A nanobody against a polymer-forming cytoskeletal protein

Target, a polymer-forming cytoskeletal protein from the FCB group of bacteria (possibly one domain of it): MQTKEKPTYTIIGTTTVIDGPVHVNGDIIIGGTIKSNIDAKGTVRIPEGGLVDGNIRAKEVHLNGRVTKGIYADEKIVLGIKSEFSGELVTKKLVVEEGAQISGKMQVTEKKANKIIESVNESE

Starting nanobody: DVQLQESGGGLVQAGGSLRLSCAASGSTGGIFYMGWWRQAPGKEREFVARINFLGGTELADSVKGRFTISIDSAENTLALQMNRLKPEDTAVYYCFAKGDRDYWGQGTQVTVSS

Backbone model:
């Protein structure tokens, strides 16, 4: 479960509830509940049972749990077979697997990110 | 932490134009979108325009066709171009950024005389 190499992994267990913003300099797996916004430099993975009641800013987001606000991913969003998403998503690429439950607004475009609102991973 | 500083407000005659700018400093990498809100005396702060990190924009119906929101790449600033200004556009205009939390500028006064 631990890695020794360059990305630092953060794992939020299934029984954990965090009621405040989460900032991760790397990847994060959210098995529990986050009741606020998430800012990750890398990939946010939300397996079945995970819940984010807040906005997510990340390089990629892979969802098989539930997100109720916005997902703003620099590169890619994957809405997996168990996902429940309602809200706004903005990304360059979107993959929706059969079974995903989706409602809300979507912007999927190949345009480069704006400098002033730059991606988490494009800052030094 | 993000710090926002507006500039470009002032007094202008109805029908005129004005360009607001907002400089963002600090750790801006987690911002989802930026935009402009305004507050006239005695009224609630109201949405004017926003632009997201991939360039998508949204404007309030009351300013569509007259206002344009953009990023000035050369100056690395958020801009609001306001054309065909009306007295009802008179307000304090606030730069806004949405990220890990809400960030607000101090506001800049726009006054449109008839």
């Amino acid at each position: 479960m631990q890695t020794k190499e360059k990305p630092t992994y953060t794992i939020i267990g299934t029984t954990t509830v965090i009621d405040g913003p989460v900032h991760v300099n790397g990847d994060i797996i959210i098995g529990g509940t986050i009741k606020s916004n998430i800012d990750a430099k890398g990939t946010v993975r939300i397996p079945e049972g995970g819940l984010v009641d807040g906005n997510i800013r990340a390089k990629e987001v892979h969802l098989n749990g539930r997100v109720t606000k916005g997902i703003y991913a620099d590169e890619k969003i994957v809405l997996g077979i168990k996902s429940e998403f309602s809200g706004e998503l903005v990304t360059k690429k979107l993959v929706v697997e059969e079974g995903a439950q989706i409602s809300g607004k979507m912007q999927v475009t190949e345009k480069k990110a704006n400098k002033i609102i730059e991606s988490v991973n494009e800052s030094e | 932490d993000v710090q926002l500083q507006e500039s470009g407000g002032g007094l202008v005659q109805a029908g005129g134009s004005l360009r607001l700018s907002c400089a963002a400093s600090g750790s801006t990498g987690g911002i989802f979108y930026m935009g402009w809100w305004r507050q006239a005396p005695g009224k609630e702060r109201e949405f004017v325009a926003r632009i997201n990190f991939l360039g998508g924009t949204e404007l309030a119906d009351s300013v569509k066709g007259r206002f344009t929101i953009s990023i000035d790449s050369a100056e690395n600033t958020l801009a609001l171009q306001m054309n065909r200004l009306k007295p009802e556009d008179t307000a304090v205009y606030y730069c806004f950024a949405k990220g890990d939390r809400d960030y607000w500028g101090q506001g800049t006064q726009v006054t449109v005389s008839s």

The site on the target spans strand residues, including Arg57, Tyr72, Glu88, Val90, Lys105 and Gln107, loop residues such as Asn55 and Asn114, and a helix carrying Ile116 and Ile117. The starting binder meets it mostly through CDR1 and CDR2, with smaller contacts from CDR3 and the framework. Numbering runs sequentially along each chain and follows no antibody scheme.

No measurements enter this document: every structure and every effect on binding is predicted. Each trial makes its substitutions in the running best binder, initially the starting nanobody, and is compared with it.

Trial 1. For p.Phe32Tyr with p.Leu54Ile, predicted binding is lower. In the starting binder, CDR1's Phe32 lies against target Asn55, Arg57 and Tyr72, while CDR2's Leu54 covers target Val90, Thr91, Lys92, Thr109 and Ala113. The variant has no reliable pose to compare. Isoleucine branches closer to the backbone than leucine and may fit that patch less well, but neither substitution is tested alone.

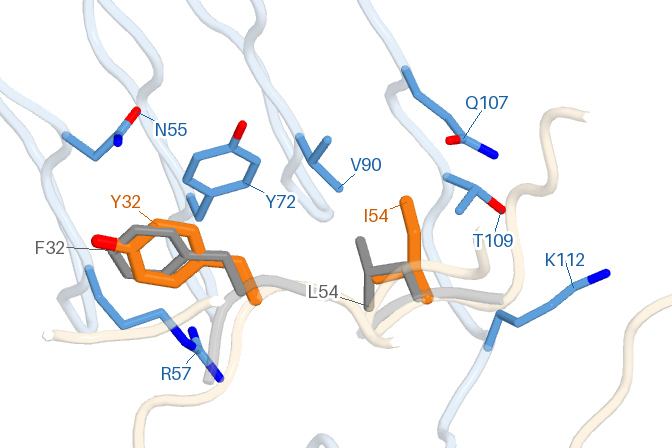
p.Leu54Ile and p.Phe32Tyr with target Asn55, Arg57, Tyr72 and Val90; close-ups show old side chains in gray, new ones in orange and target residues in blue. The close-ups each come from a single predicted structure, whose polar contacts are dashed; some don't hold up in repeat predictions, and the text doesn't count them.

Trial 2. Modelled binding with p.Ile51Val and p.Phe53Tyr worsens. In CDR2, Ile51 only grazes the target, whereas Phe53 nestles among target Arg57, Tyr72, Ala73, Asp74 and Val90 and shares a backbone hydrogen bond with target Asn114. The variant's placement is uncertain. An added hydroxyl may lack room here, though the shorter residue 51 could also disturb the loop.

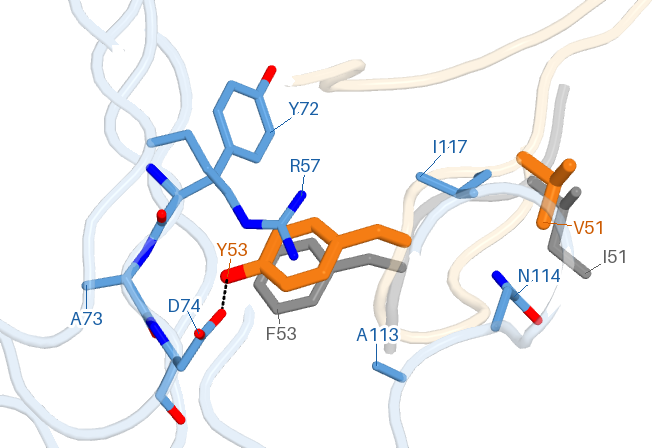
p.Phe53Tyr and p.Ile51Val with target Arg57, Tyr72, Ala73, Asp74 and Asn114.

Trial 3. With p.Phe53Trp and p.Gly56Leu, the binder is predicted to hold the target far more loosely. No dependable complex emerges. Tryptophan may overfill the space Phe53 occupies, and leucine adds bulk to CDR2 where Gly56 only brushes target Gln107. The starting nanobody remains the running best.

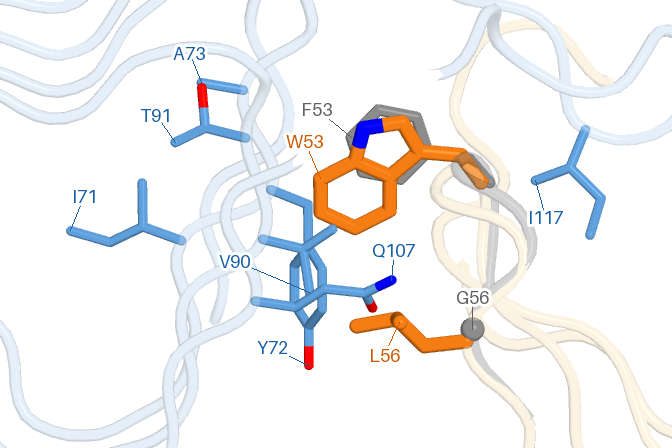
p.Phe53Trp and p.Gly56Leu, overlaid on the earlier design's pose, with target Tyr72, Ala73, Val90 and Gln107.

Trial 4. The computed effect of p.Thr28Asp with p.Phe32Tyr is favorable. Residue 28 stays at the margin of the interface, its light contacts shifting from target Ile116 and Glu118 to Ile117, Glu118 and Asn121. Tyr32 keeps the same neighbours as Phe32. Binder Asp100 gains a hydrogen bond to target Asn37, while binder Phe53 loses touch with target Asp74. These small shifts do not clearly explain the gain. Tyr32 also appears in trial 1, which casts suspicion on Ile54 there. Both CDR1 substitutions enter the running best.

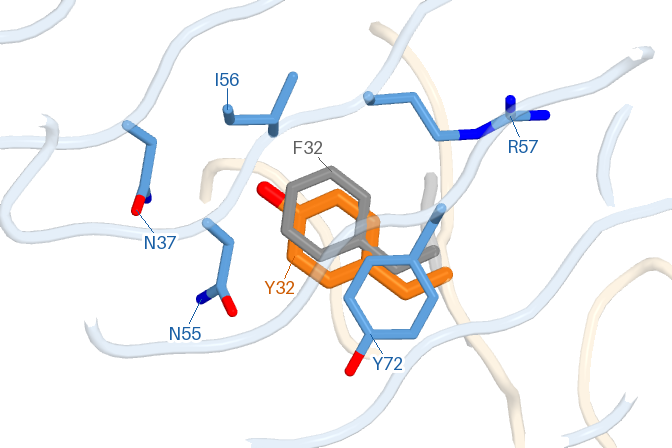
p.Phe32Tyr with target Asn37, Asn55, Arg57 and Tyr72.

Trial 5. The complex bearing p.Asp28Trp and p.Arg50Tyr is predicted to be looser than with the running best. Trp28 finds target Val120, but in CDR2 the salt bridge from Arg50 to target Glu88 gives way to a neutral hydrogen bond. Binder Tyr32 and the Ile31 backbone gain hydrogen bonds, while binder Asn52 leaves target Val90 and Asp100 loses its recent bond. Losing the charge pair plausibly outweighs the relief of removing arginine from beside target Lys105.

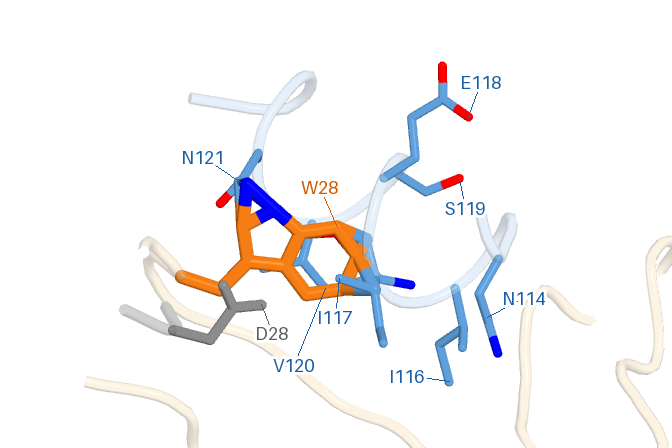
p.Asp28Trp with target Ile117, Glu118, Val120 and Asn121.

Trial 6. For p.Tyr32Phe with p.Asn52Asp, predicted binding is much lower. CDR2's Asn52 touches target Val90 and hydrogen-bonds to target Gln107 and, through its backbone, Asn114. Aspartate has nearly the same shape, but would bring a negative charge against the nonpolar valine. With no trustworthy pose, and the hydroxyl at 32 removed too, the cause stays open.

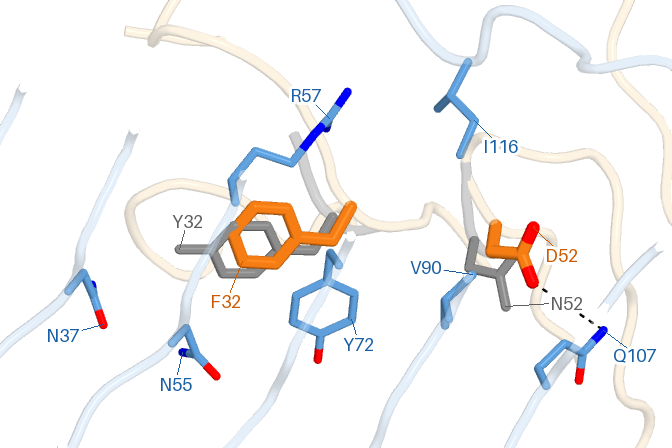
p.Tyr32Phe and p.Asn52Asp with target Asn55, Arg57, Tyr72, Val90 and Gln107.

Trial 7. Computed binding with p.Leu54Glu and p.Glu58Met worsens sharply. Glutamate replaces the leucine covering target Val90, and methionine cannot keep the salt bridge between CDR2's Glu58 and target Lys105. Either loss could explain why the variant finds no convincing position.

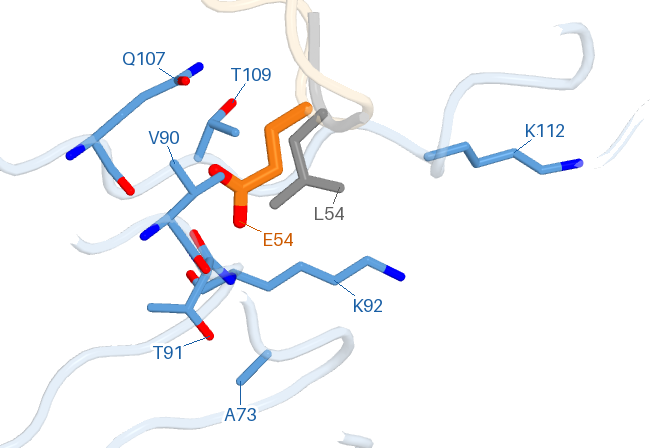
p.Leu54Glu, overlaid on the earlier design's pose, with target Val90, Thr91, Lys92 and Thr109.

Trial 8. With p.Asn52Asp and p.Gly56Val, the binder is expected to grip the target far more loosely. The pose is again unresolved. A second large drop with Asp52, this time with Tyr32 intact, suggests that charge beside target Val90 is costly. A branched valine replacing the flexible Gly56 may also strain CDR2.

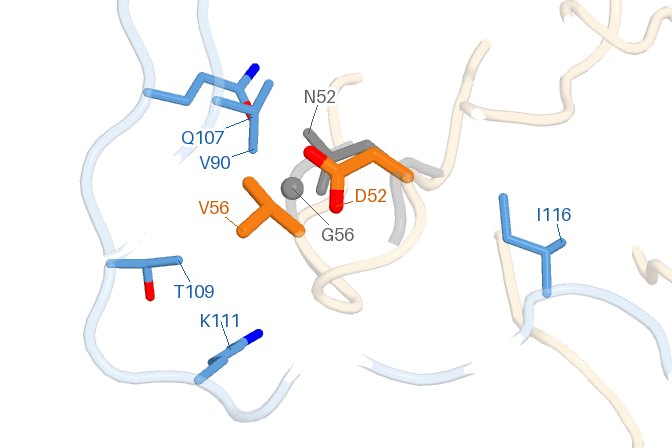
p.Asn52Asp and p.Gly56Val with target Val90, Gln107 and Thr109.

Trial 9. The predicted effect of p.Asp28Gly with p.Asn52Lys is strongly unfavorable. The model cannot place this binder with confidence. Lysine might reach target Glu88, but it would also sit by target Val90 and approach Lys105, so positive charge looks no more suitable at 52 than negative. Glycine at the lightly engaged position 28 could make CDR1 floppier as well.

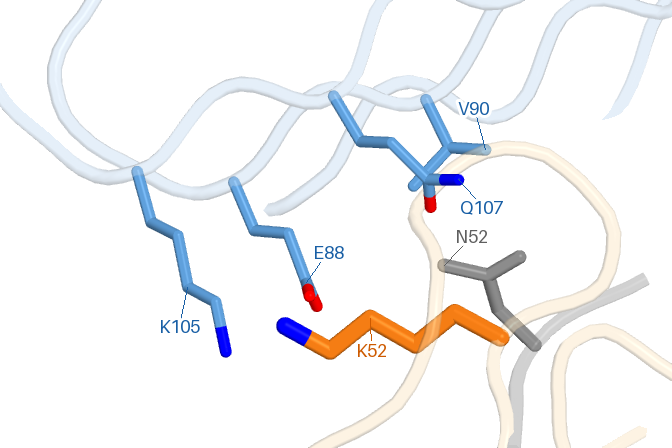
p.Asn52Lys, overlaid on the earlier design's pose, with target Glu88, Val90, Lys105 and Gln107.

Trial 10. The complex bearing p.Gly30Asp and p.Asn52Leu is modelled as looser than with the running best. Leu52 gives up the hydrogen bond to target Gln107, but rests against Gln107 and Val90 and keeps the backbone bond to target Asn114. Binder Ile31 gains contact with target Asn121. In CDR1, where Gly30 merely skims target Asp39 and Arg57, Asp30 puts a like charge beside Asp39. That repulsion may account for the loss, leaving leucine's own effect unknown.

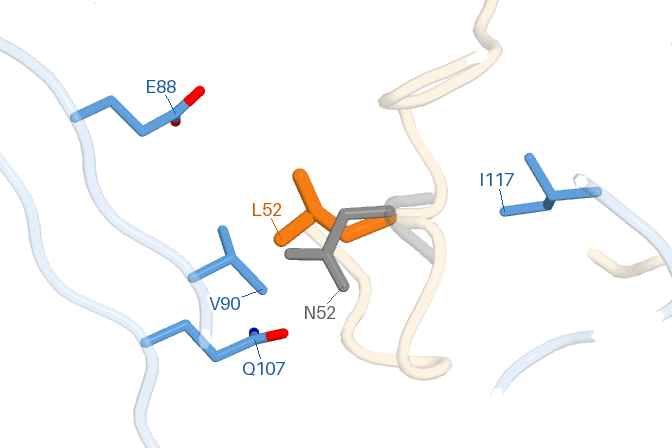
p.Asn52Leu with target Glu88, Val90, Gln107 and Ile117.

Trial 11. For p.Ser27Leu with p.Gly56Glu, predicted binding is lower. CDR1's Ser27 lightly touches target Val120, whereas Leu27 makes no lasting contact. Glu56 reaches target Thr109 without finding a charge partner, and binder Asp100 loses a hydrogen bond to target Asn37. As with leucine and valine at 56, a side chain may cost the loop more than it adds.

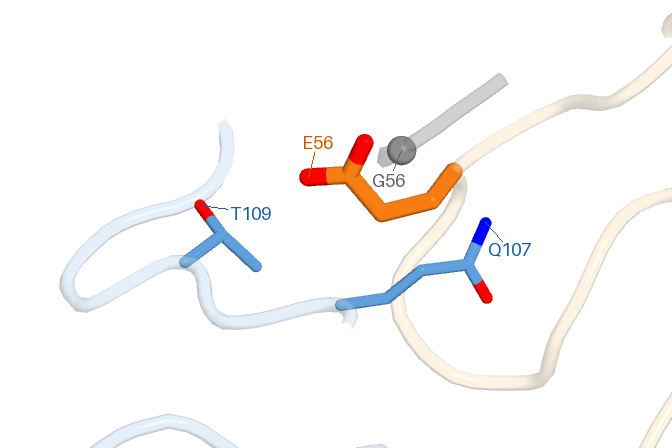
p.Gly56Glu with target Gln107 and Thr109.

Trial 12. Modelled binding with p.Gly29Ala and p.Leu54Asn worsens. Ala29 in CDR1 adds only glancing contacts with target Arg57 and Val120, and binder Phe53 regains target Asp74. Asn54 hydrogen-bonds to the backbone of target Thr91 and still touches Thr109, but abandons Val90, Lys92 and Ala113. The new polar bond probably does not repay the loss of leucine's broad nonpolar cover.

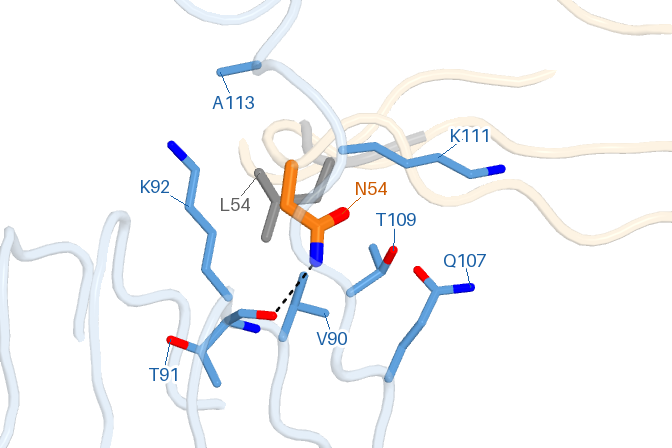
p.Leu54Asn with target Val90, Thr91, Lys92, Thr109 and Ala113.

Trial 13. With p.Gly30Asp and p.Arg50Pro, the binder is predicted to attach far more loosely. No credible pose results. Asp30 presumably faces target Asp39 again, while proline removes the salt bridge to target Glu88 and may distort the start of CDR2. The steeper fall than in trial 10 points toward the proline.

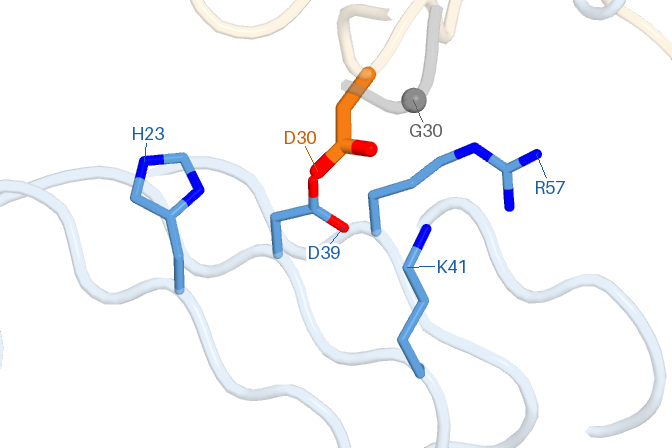
p.Gly30Asp, overlaid on the earlier design's pose, with target His23, Asp39, Lys41 and Arg57.

Trial 14. The computed effect of p.Phe53Leu with p.Leu54Pro is strongly unfavorable. The variant's docking is unclear. Leucine lacks the flat ring that Phe53 sets among target Arg57, Tyr72 and Ala73. Proline shortens the side chain at 54 and constrains the backbone right beside the bond to target Asn114, so either could be responsible.

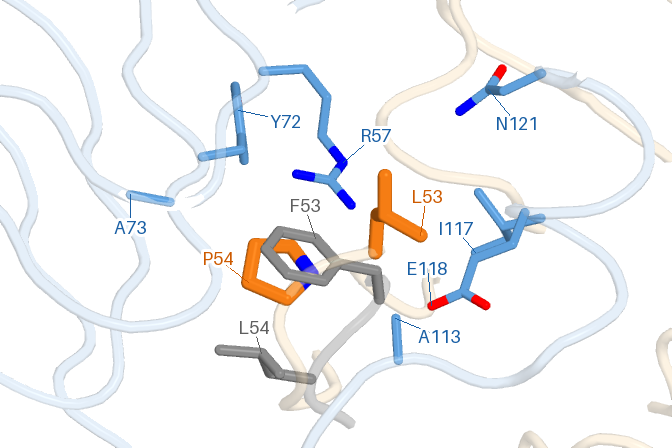
p.Phe53Leu and p.Leu54Pro with target Arg57, Tyr72, Ala73 and Ile117.

Trial 15. The complex bearing p.Tyr32Phe and p.Glu58Thr is predicted to be much looser than with the running best. Its geometry cannot be trusted. Threonine is short and uncharged, so it cannot form the salt bridge to target Lys105. Because the starting binder docks with Phe32, and trial 7 also falls steeply without Glu58, the lost bridge is the likelier cause.

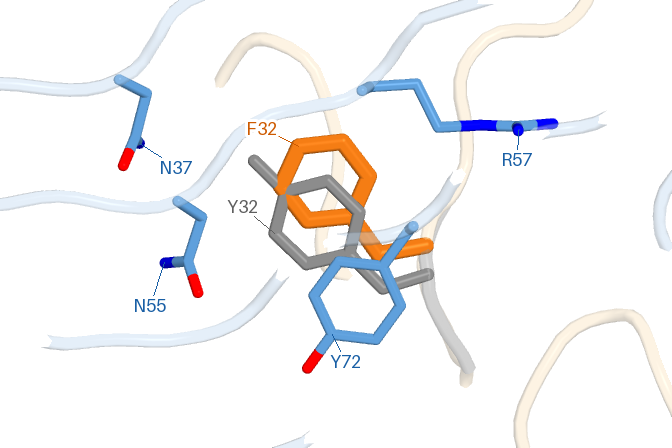
p.Tyr32Phe with target Asn37, Asn55, Arg57 and Tyr72.

Trial 16. For p.Gly30Val with p.Asn52Phe, predicted binding is much higher. Phe52 gives up asparagine's hydrogen bonds and spreads across target Tyr72, Glu88, Val90 and Gln107, suggesting that this surface suits a broad, uncharged ring. Val30 settles against target Asp39 and Arg57 without aspartate's repulsion, and its backbone bonds to target Asn121. Binder Asp28 now forms backbone hydrogen bonds with target Val120 and Glu122, though its charge lies near Glu124. Binder Leu54 loses target Thr109, and Asp100 loses a hydrogen bond to target Asn37. The gain cannot be divided between the substitutions, and both join the running best.

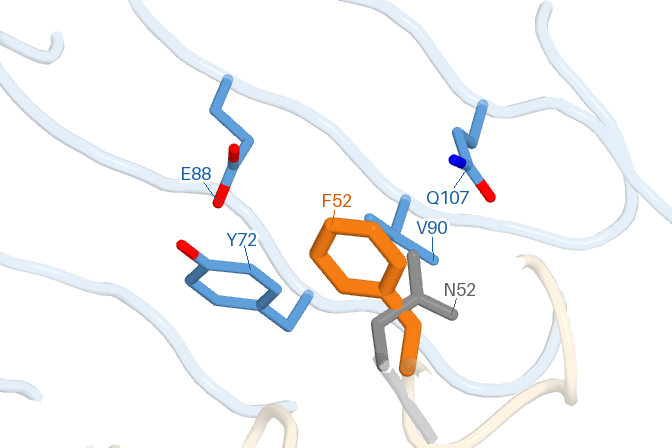
p.Asn52Phe with target Tyr72, Glu88, Val90 and Gln107.

Trial 17. Expected binding with p.Ile51Leu and p.Phe52Gly worsens greatly. The binder no longer has a well-defined place on the target. Glycine removes the whole ring from over target Tyr72 and Val90, probably leaving a gap. Ile51 hardly meets target Asn114 and Ile117, so any effect of leucine is more likely through the shape of CDR2.

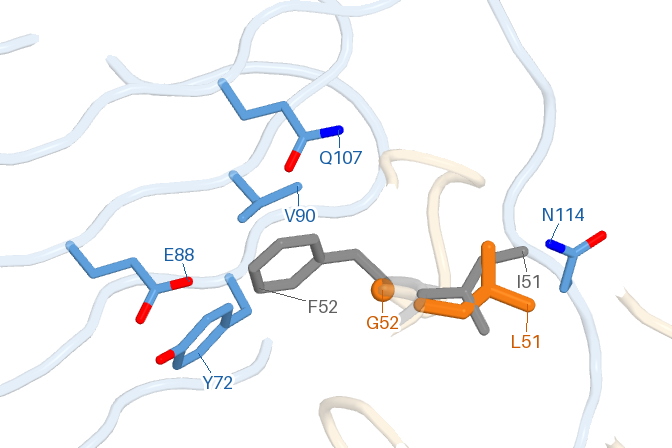
p.Phe52Gly and p.Ile51Leu with target Tyr72, Glu88, Val90, Gln107 and Asn114.

Trial 18. With p.Gly29Leu and p.Phe53Ile, the binder is predicted to hold the target far more loosely. In the running best, Gly29 shares a backbone hydrogen bond with target Val120, and Phe53 also reaches target Ile117. The variant yields no reliable arrangement. Leucine may crowd CDR1 against the helix, while isoleucine may fill the ring's space poorly.

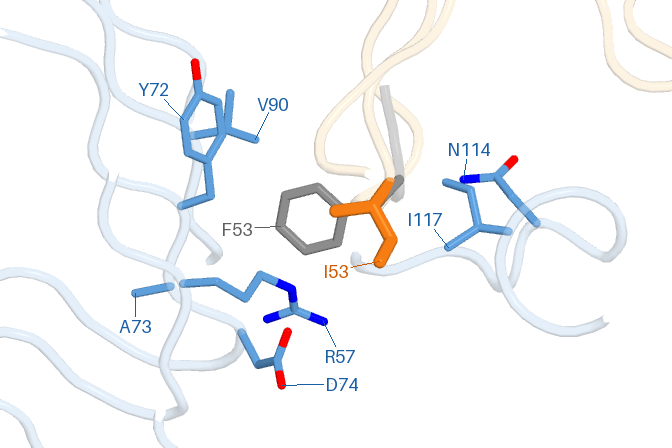
p.Phe53Ile with target Arg57, Tyr72, Ala73, Asp74, Val90 and Ile117.

The overall best is the binder from trial 16, carrying p.Thr28Asp, p.Gly30Val, p.Phe32Tyr and p.Asn52Phe. It is predicted to bind far better than the starting nanobody, with moderate confidence in the modelled interface.

Final nanobody: DVQLQESGGGLVQAGGSLRLSCAASGSDGVIYYMGWWRQAPGKEREFVARIFFLGGTELADSVKGRFTISIDSAENTLALQMNRLKPEDTAVYYCFAKGDRDYWGQGTQVTVSS

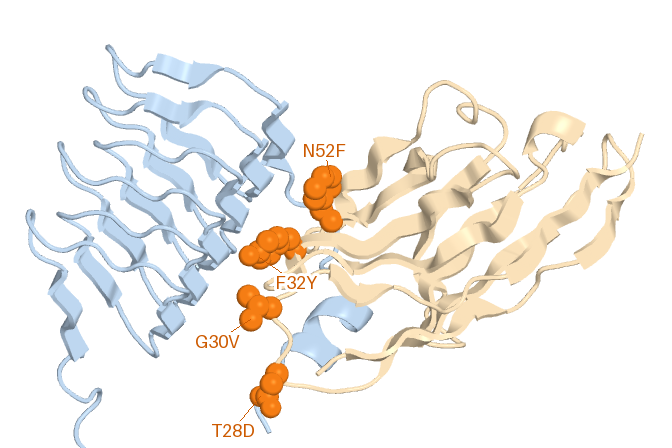
The whole final complex, with the target in pale blue, the binder in pale orange and the side chains that differ from the start as orange spheres.

For this target, the predictions favor a nonpolar centre in CDR2: Phe52 over target Tyr72 and Val90, Phe53 between target Arg57, Ala73 and Ile117, and Leu54 along target Val90 to Lys92. Beside it, they favor a positive Arg50 for target Glu88 and a negative Glu58 for target Lys105. In CDR1, they favor a small nonpolar Val30 by target Asp39 and Arg57, an aromatic Tyr32 by target Asn55 and Tyr72, and a backbone from Asp28 to Ile31 free to hydrogen-bond with target Val120 to Glu122. Binder Ile31, Met34 and framework Ile71 supply nonpolar cover for the target's helix at Ile116 and Ile117.

The predictions weigh against charge or glycine at binder position 52, aspartate at 30, proline in CDR2, the loss of either salt bridge, and side chains in place of Gly29 or Gly56. Even close relatives of Phe53 and Leu54 appear only in variants that fare worse. Since every trial pairs substitutions, and many variants lack a reliable pose, each of these preferences remains an inference.